Student: What is the target, and where does the binder sit?

Tutor: It is a DinB superfamily protein from Chitinophaga. The site combines an aromatic-rich helical surface with neighbouring loops. All structures and outcomes here are computed and may not reflect real binding.

Student: Here is the target sequence: MPAIFNSTELLDQLQYKVSRLLTQVAEDLAHLPAPVLQLPPDQHKWSAIQCLEHLNIYSRYYLPQLAKAIQTAQAHQQAATPQFKSGWLGNWFTGIMEPKPNGSLPMRMQSPKSARPAATPDVTSVMNEFISGQQQLLLLLQQAHSVNLAQPKIPTTLSKLVKFSLGDTFRFFIAHEERHVLQALRAVGPC

And the starting 64-residue minibinder: DDDFFFESAIPYIILRLAIEVAKIKKIKDKEERLKTLRKYVSKFNPEQKKVFNEFRDDIMEEIE

This is the structural model for those sequences.
Amino acid sequence: MPAIFNSTELLDQLQYKVSRLLTQVAEDLAHLPAPVLQLPPDQHKWSAIQCLEHLNIYSRYYLPQLAKAIQTAQAHQQAATPQFKSGWLGNWFTGIMEPKPNGSLPMRMQSPKSARPAATPDVTSVMNEFISGQQQLLLLLQQAHSVNLAQPKIPTTLSKLVKFSLGDTFRFFIAHEERHVLQALRAVGPC
Amino acid sequence: DDDFFFESAIPYIILRLAIEVAKIKKIKDKEERLKTLRKYVSKFNPEQKKVFNEFRDDIMEEIE
């Protein structure tokens, strides 16, 4: 993965990725009956709606943190720069989270207990929260065009002692969403 | 113990390394930062050394 990005191109790519995730959920999941969305593909995997609820758990933390970081950067006049240099830690964790082009996952992992969804989440509330959360994320990405992507730091859910830059937080958060939307799509696959 | 579960030791080694680098960066004297890093790395097993070597240039840029 590259370590130096054109800031505008990175944010445009991330906005495209989030828009694509919204389209995938709207076209391939949102119309399905609740029992289909709630049915795990086997006893060891999450249902599609559990995948989305897992993402909502992360959004409840990261969306306010992203908003706060942008607002603070604006207040402190931490202006946008043409280039963003990714941190080695954020770059590595984004890389292992992001699905490969062939749809394979570079590293197997299990979510923390605190981020595990309930067994049978309410479909309507989870879906509405997910869609609303992605729309908020798109707004935050648009706002981020005006601020420095490297100077703001956000505490991660990976460890209490670890922070990523604003740019790497966006990259990591969206890579994690790509991972679990892909998992959700596979949970309702051909059958 | 409940923050996350990776099915490999590598992410945990990287996280511990990142935490130690953050502590080292708070040391004012450059030569003391380098000495502290060398002491920490000297205790590494072969797997930990392999991970450190992958990020050596990035870590050195941060602490020098």

Would the binder mutations Phe4His/Phe6Val be a step backward?

Tutor: Yes, predicted binding worsens. Phe4 packs on target Pro112 and Leu158, and Phe6 on target Phe93 and Met109. His4 only grazes the target, while Val6 rests on target Arg108. The pose shifts, losing backbone hydrogen bonds to target Arg108 and Gln110. The phenyl rings may anchor this binder loop, so the starting design stays.

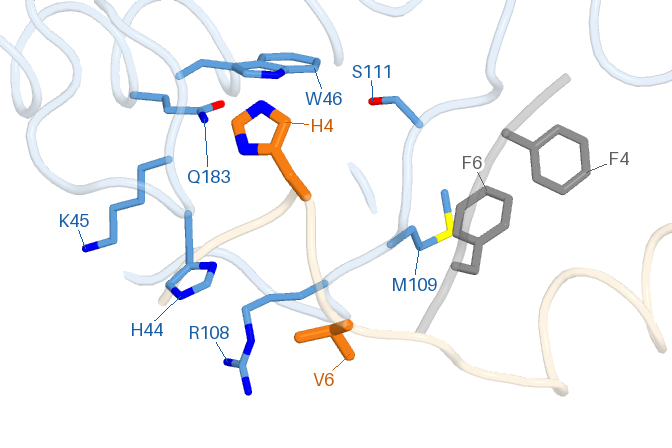
Phe4His/Phe6Val near target Arg108 and Met109, with the old binder laid onto the new pose, old side chains gray, new ones orange and target residues blue. In every panel, a dashed line is a polar contact in that particular model; a bond that most other predictions lack is treated as absent in the text.

Student: Does Phe55Leu/Ile59Asn leave binding unchanged?

Tutor: No, predicted binding falls sharply, and the variant is dropped. In the binder's third helix, Phe55 packs on target Trp88 and Trp92, and Ile59 on Trp88. The variant has no reliable pose, plausibly because smaller or polar side chains cover those tryptophans poorly.

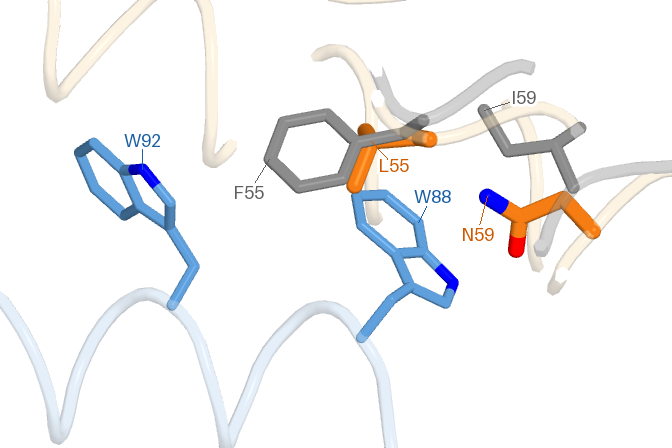
Phe55Leu/Ile59Asn laid onto the earlier pose, beside target Trp88 and Trp92.

Student: Assume Asp2Met/Phe55Asn were introduced. Is binding predicted to drop?

Tutor: Yes, steeply, so the starting design remains. Asp2 hydrogen-bonds to the backbone of target Lys113 and Ser114, whereas Met2 just brushes target Leu158 and Ser159. Asn55 packs on and hydrogen-bonds to target Trp88 but loses Trp92, and binder Glu62 loses its bond to Trp88. Either mutation could be responsible.

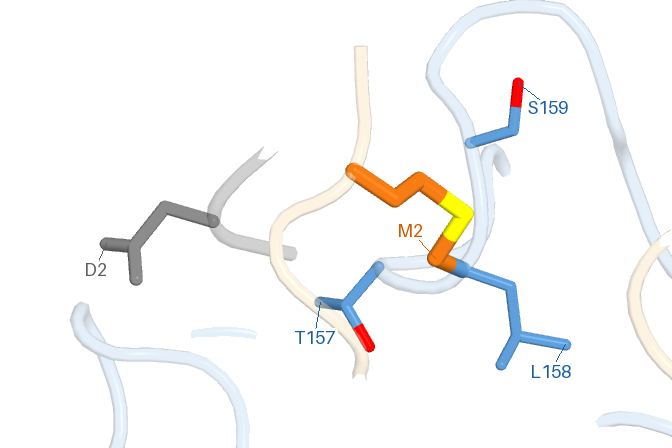
Asp2Met near target Leu158 and Ser159, with the old binder laid onto the new pose.

Student: Summarise the binding consequence of Phe5His/Glu7Val.

Tutor: Reduced binding is predicted, and the pair is set aside. Both loop positions keep their packing and backbone hydrogen bonds, position 5 with target Gln110 and position 7 with target Arg108. The contacts don't explain the decline, though removing a negative charge beside an arginine might matter.

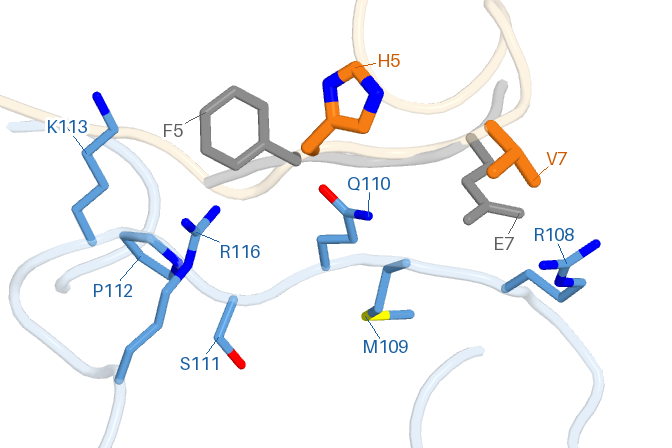
Phe5His/Glu7Val beside target Arg108 and Gln110.

Student: Would Phe5His/Ala18Gly bind any differently from the best design so far?

Tutor: Yes, more strongly in the prediction, and both mutations carry forward. His5 keeps the contacts with target Gln110, and binder Phe4 gains target Met109. In the first helix, Ala18 packs on target Trp88 and Leu89, which Gly18 hardly reaches. Losing a methyl group might let the helix settle better, but neither mutation is tested alone.

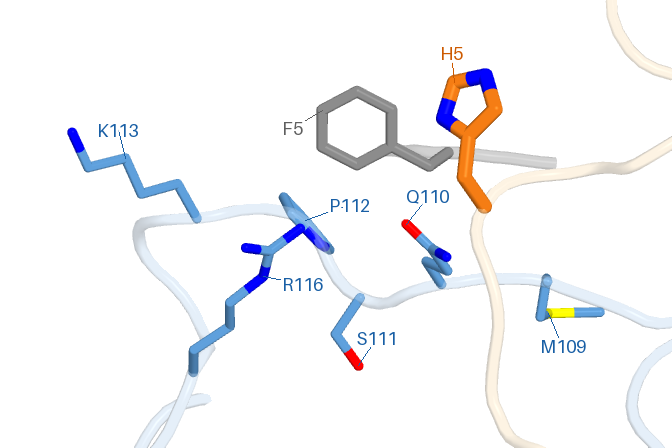
Phe5His beside target Gln110, Ser111 and Pro112.

Student: Would Phe4Trp/Glu62Trp be a step backward?

Tutor: Yes, binding is expected to worsen, so neither is kept. Phe4 packs on target Met109, and Trp4 also reaches target Tyr58, Met97, Pro112 and Leu158. However, Trp62 in the third helix gives up the glutamate's hydrogen bond to target Trp88 and scarcely contacts it. That loss may outweigh the broader packing.

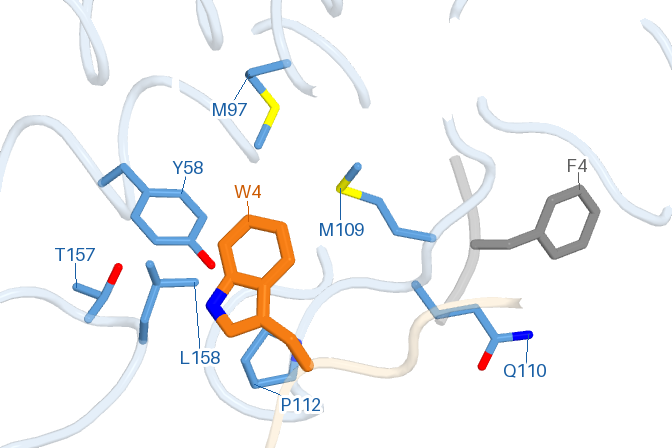
Phe4Trp among target Tyr58, Met109 and Leu158, with the old binder laid onto the new pose.

Student: Does Ile14Leu/Lys35Ala leave binding unchanged?

Tutor: No, predicted binding goes up, making this the best design so far. In the first helix, Ile14 packs on target Trp92, while Leu14 spans both Trp88 and Trp92. Leucine branches farther from the backbone, which may suit that span. Position 35, in the second helix, has no steady target contact either way, though alanine could contribute by stabilising the helix.

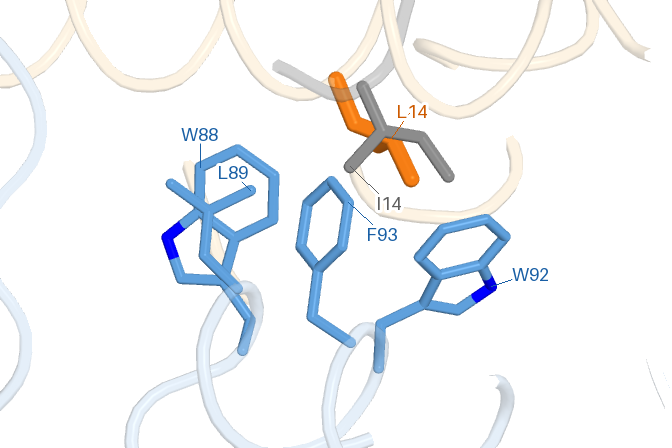
Ile14Leu beside target Trp88 and Trp92.

Student: Assume Pro11Asp/Lys23Arg were introduced. Is binding predicted to drop?

Tutor: Yes, it is, and the pair is discarded. In the first helix, Pro11 packs on target Trp92, Phe93 and Met107. Asp11 instead forms a salt bridge with target Arg179, while Arg23 gains a contact with target Leu161. The pose shifts and binder Asp2 loses its backbone partners. A charge probably suits proline's nonpolar spot poorly.

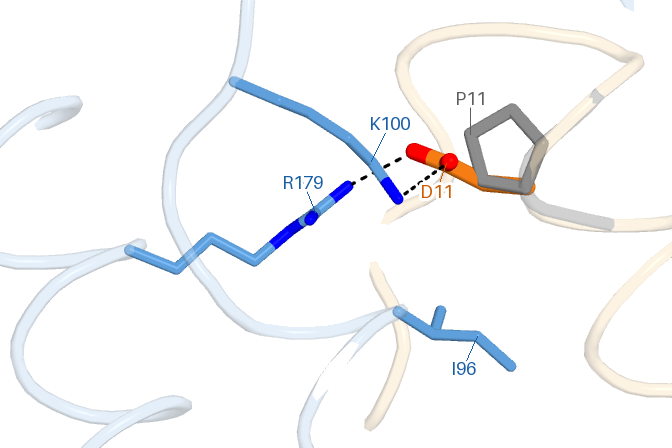
Pro11Asp near target Ile96 and Arg179, with the old binder laid onto the new pose.

Student: Summarise the binding consequence of Pro11Asp/Asp58Glu.

Tutor: Greatly reduced binding is predicted, so nothing carries forward. Asp11 again trades proline's packing for target Arg179 in a shifted pose, and binder Asp2 loses its hydrogen bonds. In the third helix, Asp58 packs on target Pro2 and Trp88; Glu58 adds a hydrogen bond to Trp88 but leaves Pro2. New polar bonds apparently don't repay the lost contacts.

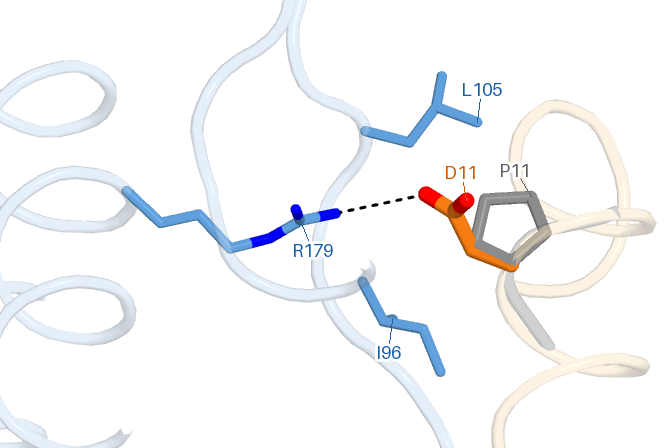
Pro11Asp near target Leu105 and Arg179, with the old binder laid onto the new pose.

Student: Would Pro11Asp/Leu14Thr bind any differently from the best design so far?

Tutor: Yes, far more weakly by prediction, and it is dropped. Pro11 and Leu14 together cover target Trp88, Trp92, Phe93 and Met107. With both made polar, no dependable pose emerges, probably because this face of the helix needs to be hydrophobic.

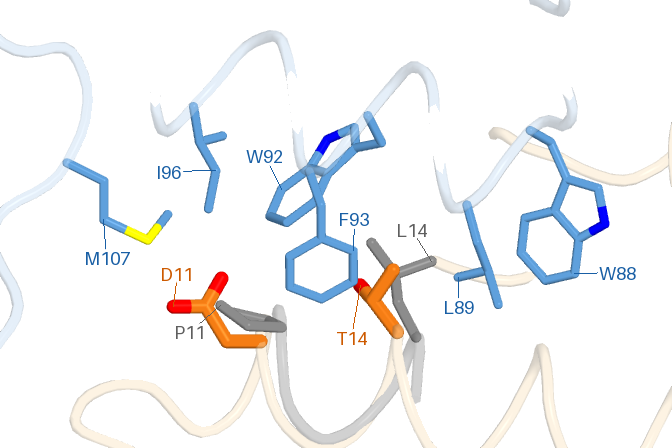
Pro11Asp/Leu14Thr laid onto the earlier pose, near target Trp88, Trp92 and Phe93.

Student: Would Phe6Lys/Glu7Asp be a step backward?

Tutor: Yes, a large predicted one, so neither stays. Phe6 packs on target Phe93, Ile96, Met107 and Met109, whereas Lys6 merely skims target Gln110. Glu7 has a salt bridge and backbone hydrogen bond with target Arg108, but the shorter Asp7 holds no steady contact. The pose shifts, perhaps because lysine's charge is unwelcome in that hydrophobic patch.

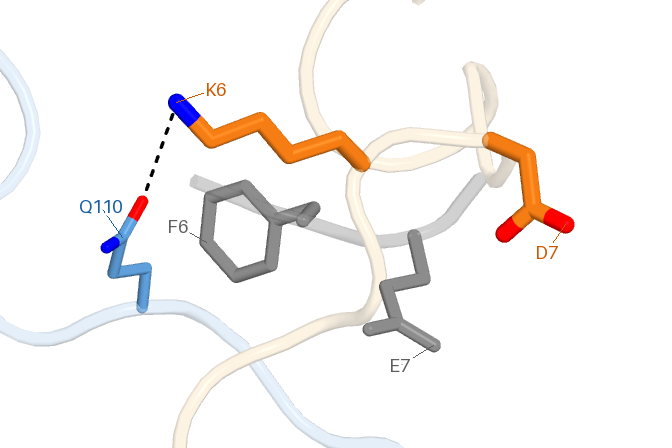
Phe6Lys/Glu7Asp near target Gln110, with the old binder laid onto the new pose.

Student: Does Lys23Arg/Lys28Pro leave binding unchanged?

Tutor: Yes, predicted binding is about the same, and the best design so far stands. Neither position 23 in the first helix nor position 28 in the following loop steadily contacts the target, before or after. Binder Val21 gains packing on target Trp88 without evident benefit.

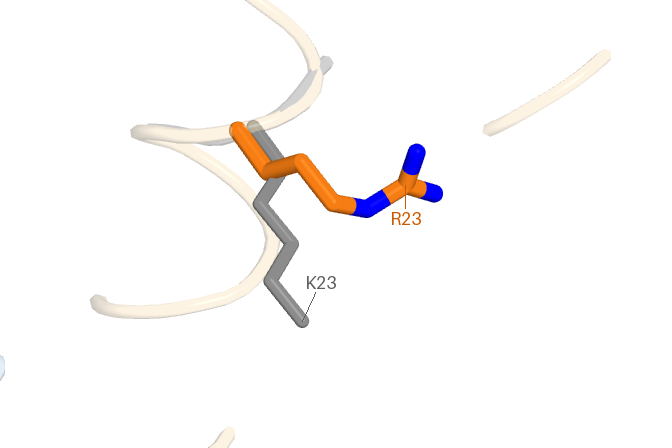
Lys23Arg, with no target residue close enough to be drawn.

Student: Assume Ile19Ser/Glu62Lys were introduced. Is binding predicted to drop?

Tutor: Yes, heavily, and the variant is left behind. Ile19 in the first helix packs on target Leu161 and Val162, and Glu62 hydrogen-bonds to target Trp88. The new pose is too uncertain to read, but serine offers little nonpolar surface, and lysine cannot accept a hydrogen bond from tryptophan.

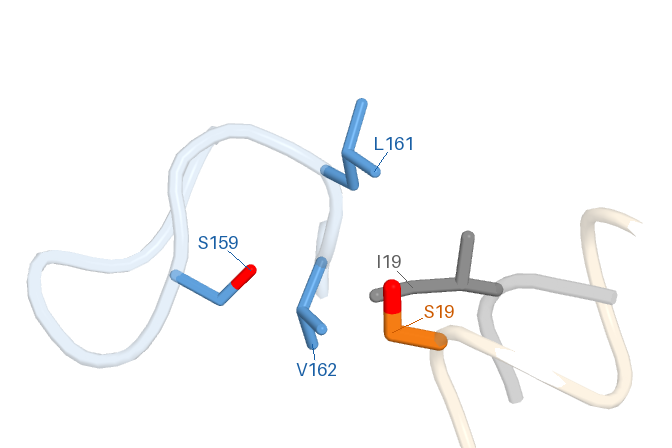
Ile19Ser near target Leu161 and Val162.

Student: Summarise the binding consequence of Phe4Tyr/Glu54Asn.

Tutor: Essentially unaltered binding is predicted, so it isn't adopted. Tyr4 keeps phenylalanine's packing on target Tyr58, Met109, Ser111, Pro112 and Leu158, and adds a hydrogen bond to Tyr58. Binder position 54, in the third helix, has no steady contact either way. The ring seems to matter more than the hydroxyl.

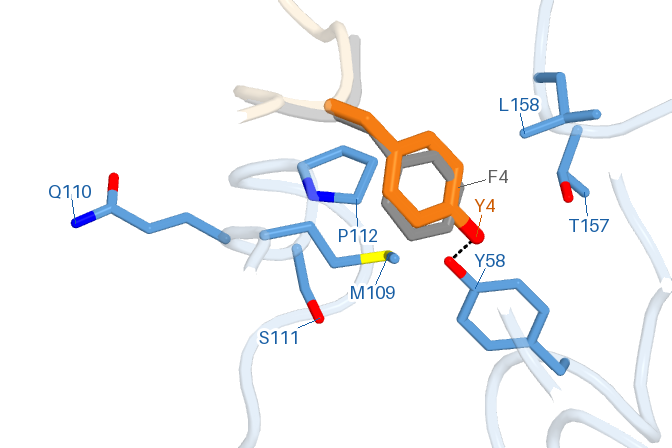
Phe4Tyr among target Tyr58, Met109, Pro112 and Leu158.

Student: Would Leu14Val/Asp58Val bind any differently from the best design so far?

Tutor: Yes, it is modelled to bind much more weakly, in a different pose, and is dropped. Val14 loses target Trp88, packing on Trp92 and Ile96 with a backbone hydrogen bond to Trp92. Val58 keeps target Trp88 but loses Pro2. Valine may be too short to span the tryptophans from position 14, and its branching is also unfavourable in helices.

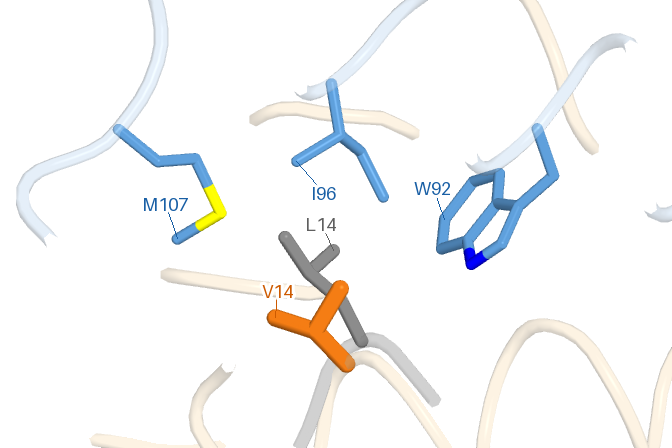
Leu14Val near target Trp92 and Ile96, with the old binder laid onto the new pose.

Student: Would Glu7Trp/Val21Trp be a step backward?

Tutor: Yes, predicted binding worsens greatly, so neither is kept. Trp7 removes the charge that pairs with target Arg108, and Trp21 adds bulk in the first helix where valine only grazes target Trp88. Crowding is possible, but with no trustworthy pose the cause is uncertain.

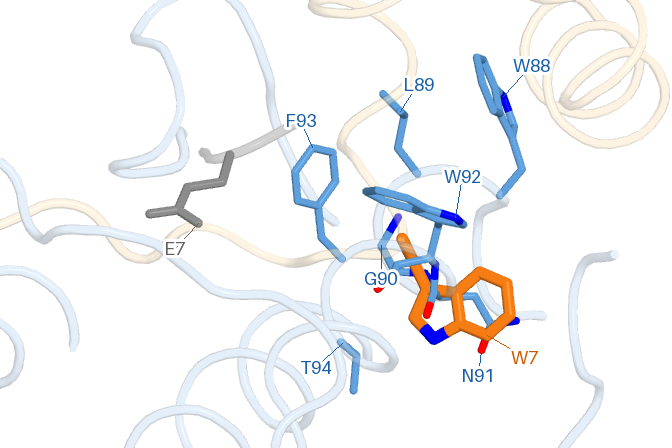
Glu7Trp laid onto the earlier pose, with target Trp88, Trp92 and Phe93 drawn.

Student: Does Phe4Val/Leu14Asn leave binding unchanged?

Tutor: No, expected binding goes far down, and no convincing pose is found. Val4 lacks the ring that rests against target Met109, Pro112 and Leu158, and Asn14 puts a polar amide where leucine covers target Trp88 and Trp92. Weakening both hydrophobic anchors probably explains it, and the variant is discarded.

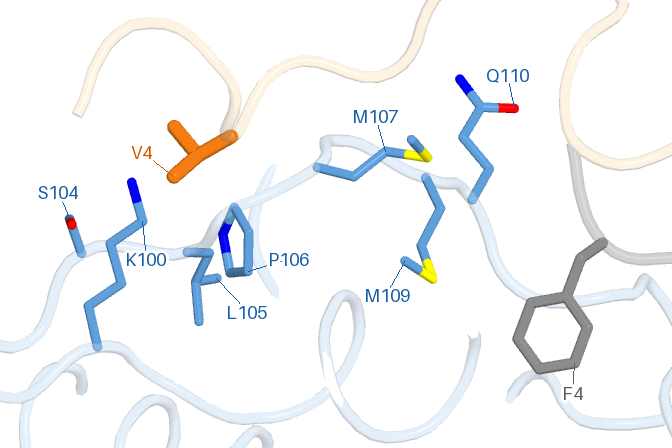
Phe4Val laid onto the earlier pose, near target Met107 and Met109.

Student: Which design comes out best overall?

Tutor: The one carrying Phe5His/Ile14Leu/Ala18Gly/Lys35Ala, which has a confidently modelled interface and is predicted to bind better than the start.

Its sequence is: DDDFHFESAIPYILLRLGIEVAKIKKIKDKEERLATLRKYVSKFNPEQKKVFNEFRDDIMEEIE

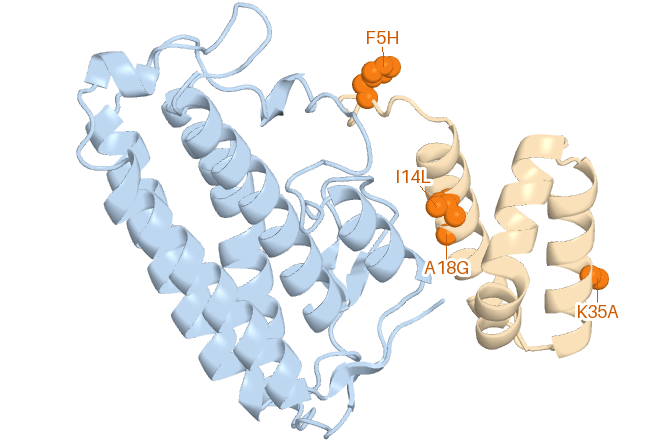
The final complex, with the target pale blue, the binder pale orange and side chains that differ from the start as orange spheres.

Student: What does this target want from a binder?

Tutor: Mutations come in pairs, so individual preferences are inferred. The predictions favor hydrophobic cover over target Trp88, Trp92 and Phe93 from binder Pro11, Leu14, Phe55 and Ile59, with Ile19 against target Leu161 and Val162. In the binder's opening loop, they favor phenylalanine or tyrosine at 4, phenylalanine at 6, and backbone hydrogen bonds from 5 and 7 to target Gln110 and Arg108.

Around that core, they favor acidic binder residues: Asp2 at target Lys113 and Ser114, Glu7 at Arg108, and Glu62 at Trp88. Binder positions 23, 28 and 54 appear tolerant. Avoid shrinking the hydrophobic anchors, making them polar or charged, or trading the acidic contacts for bulk.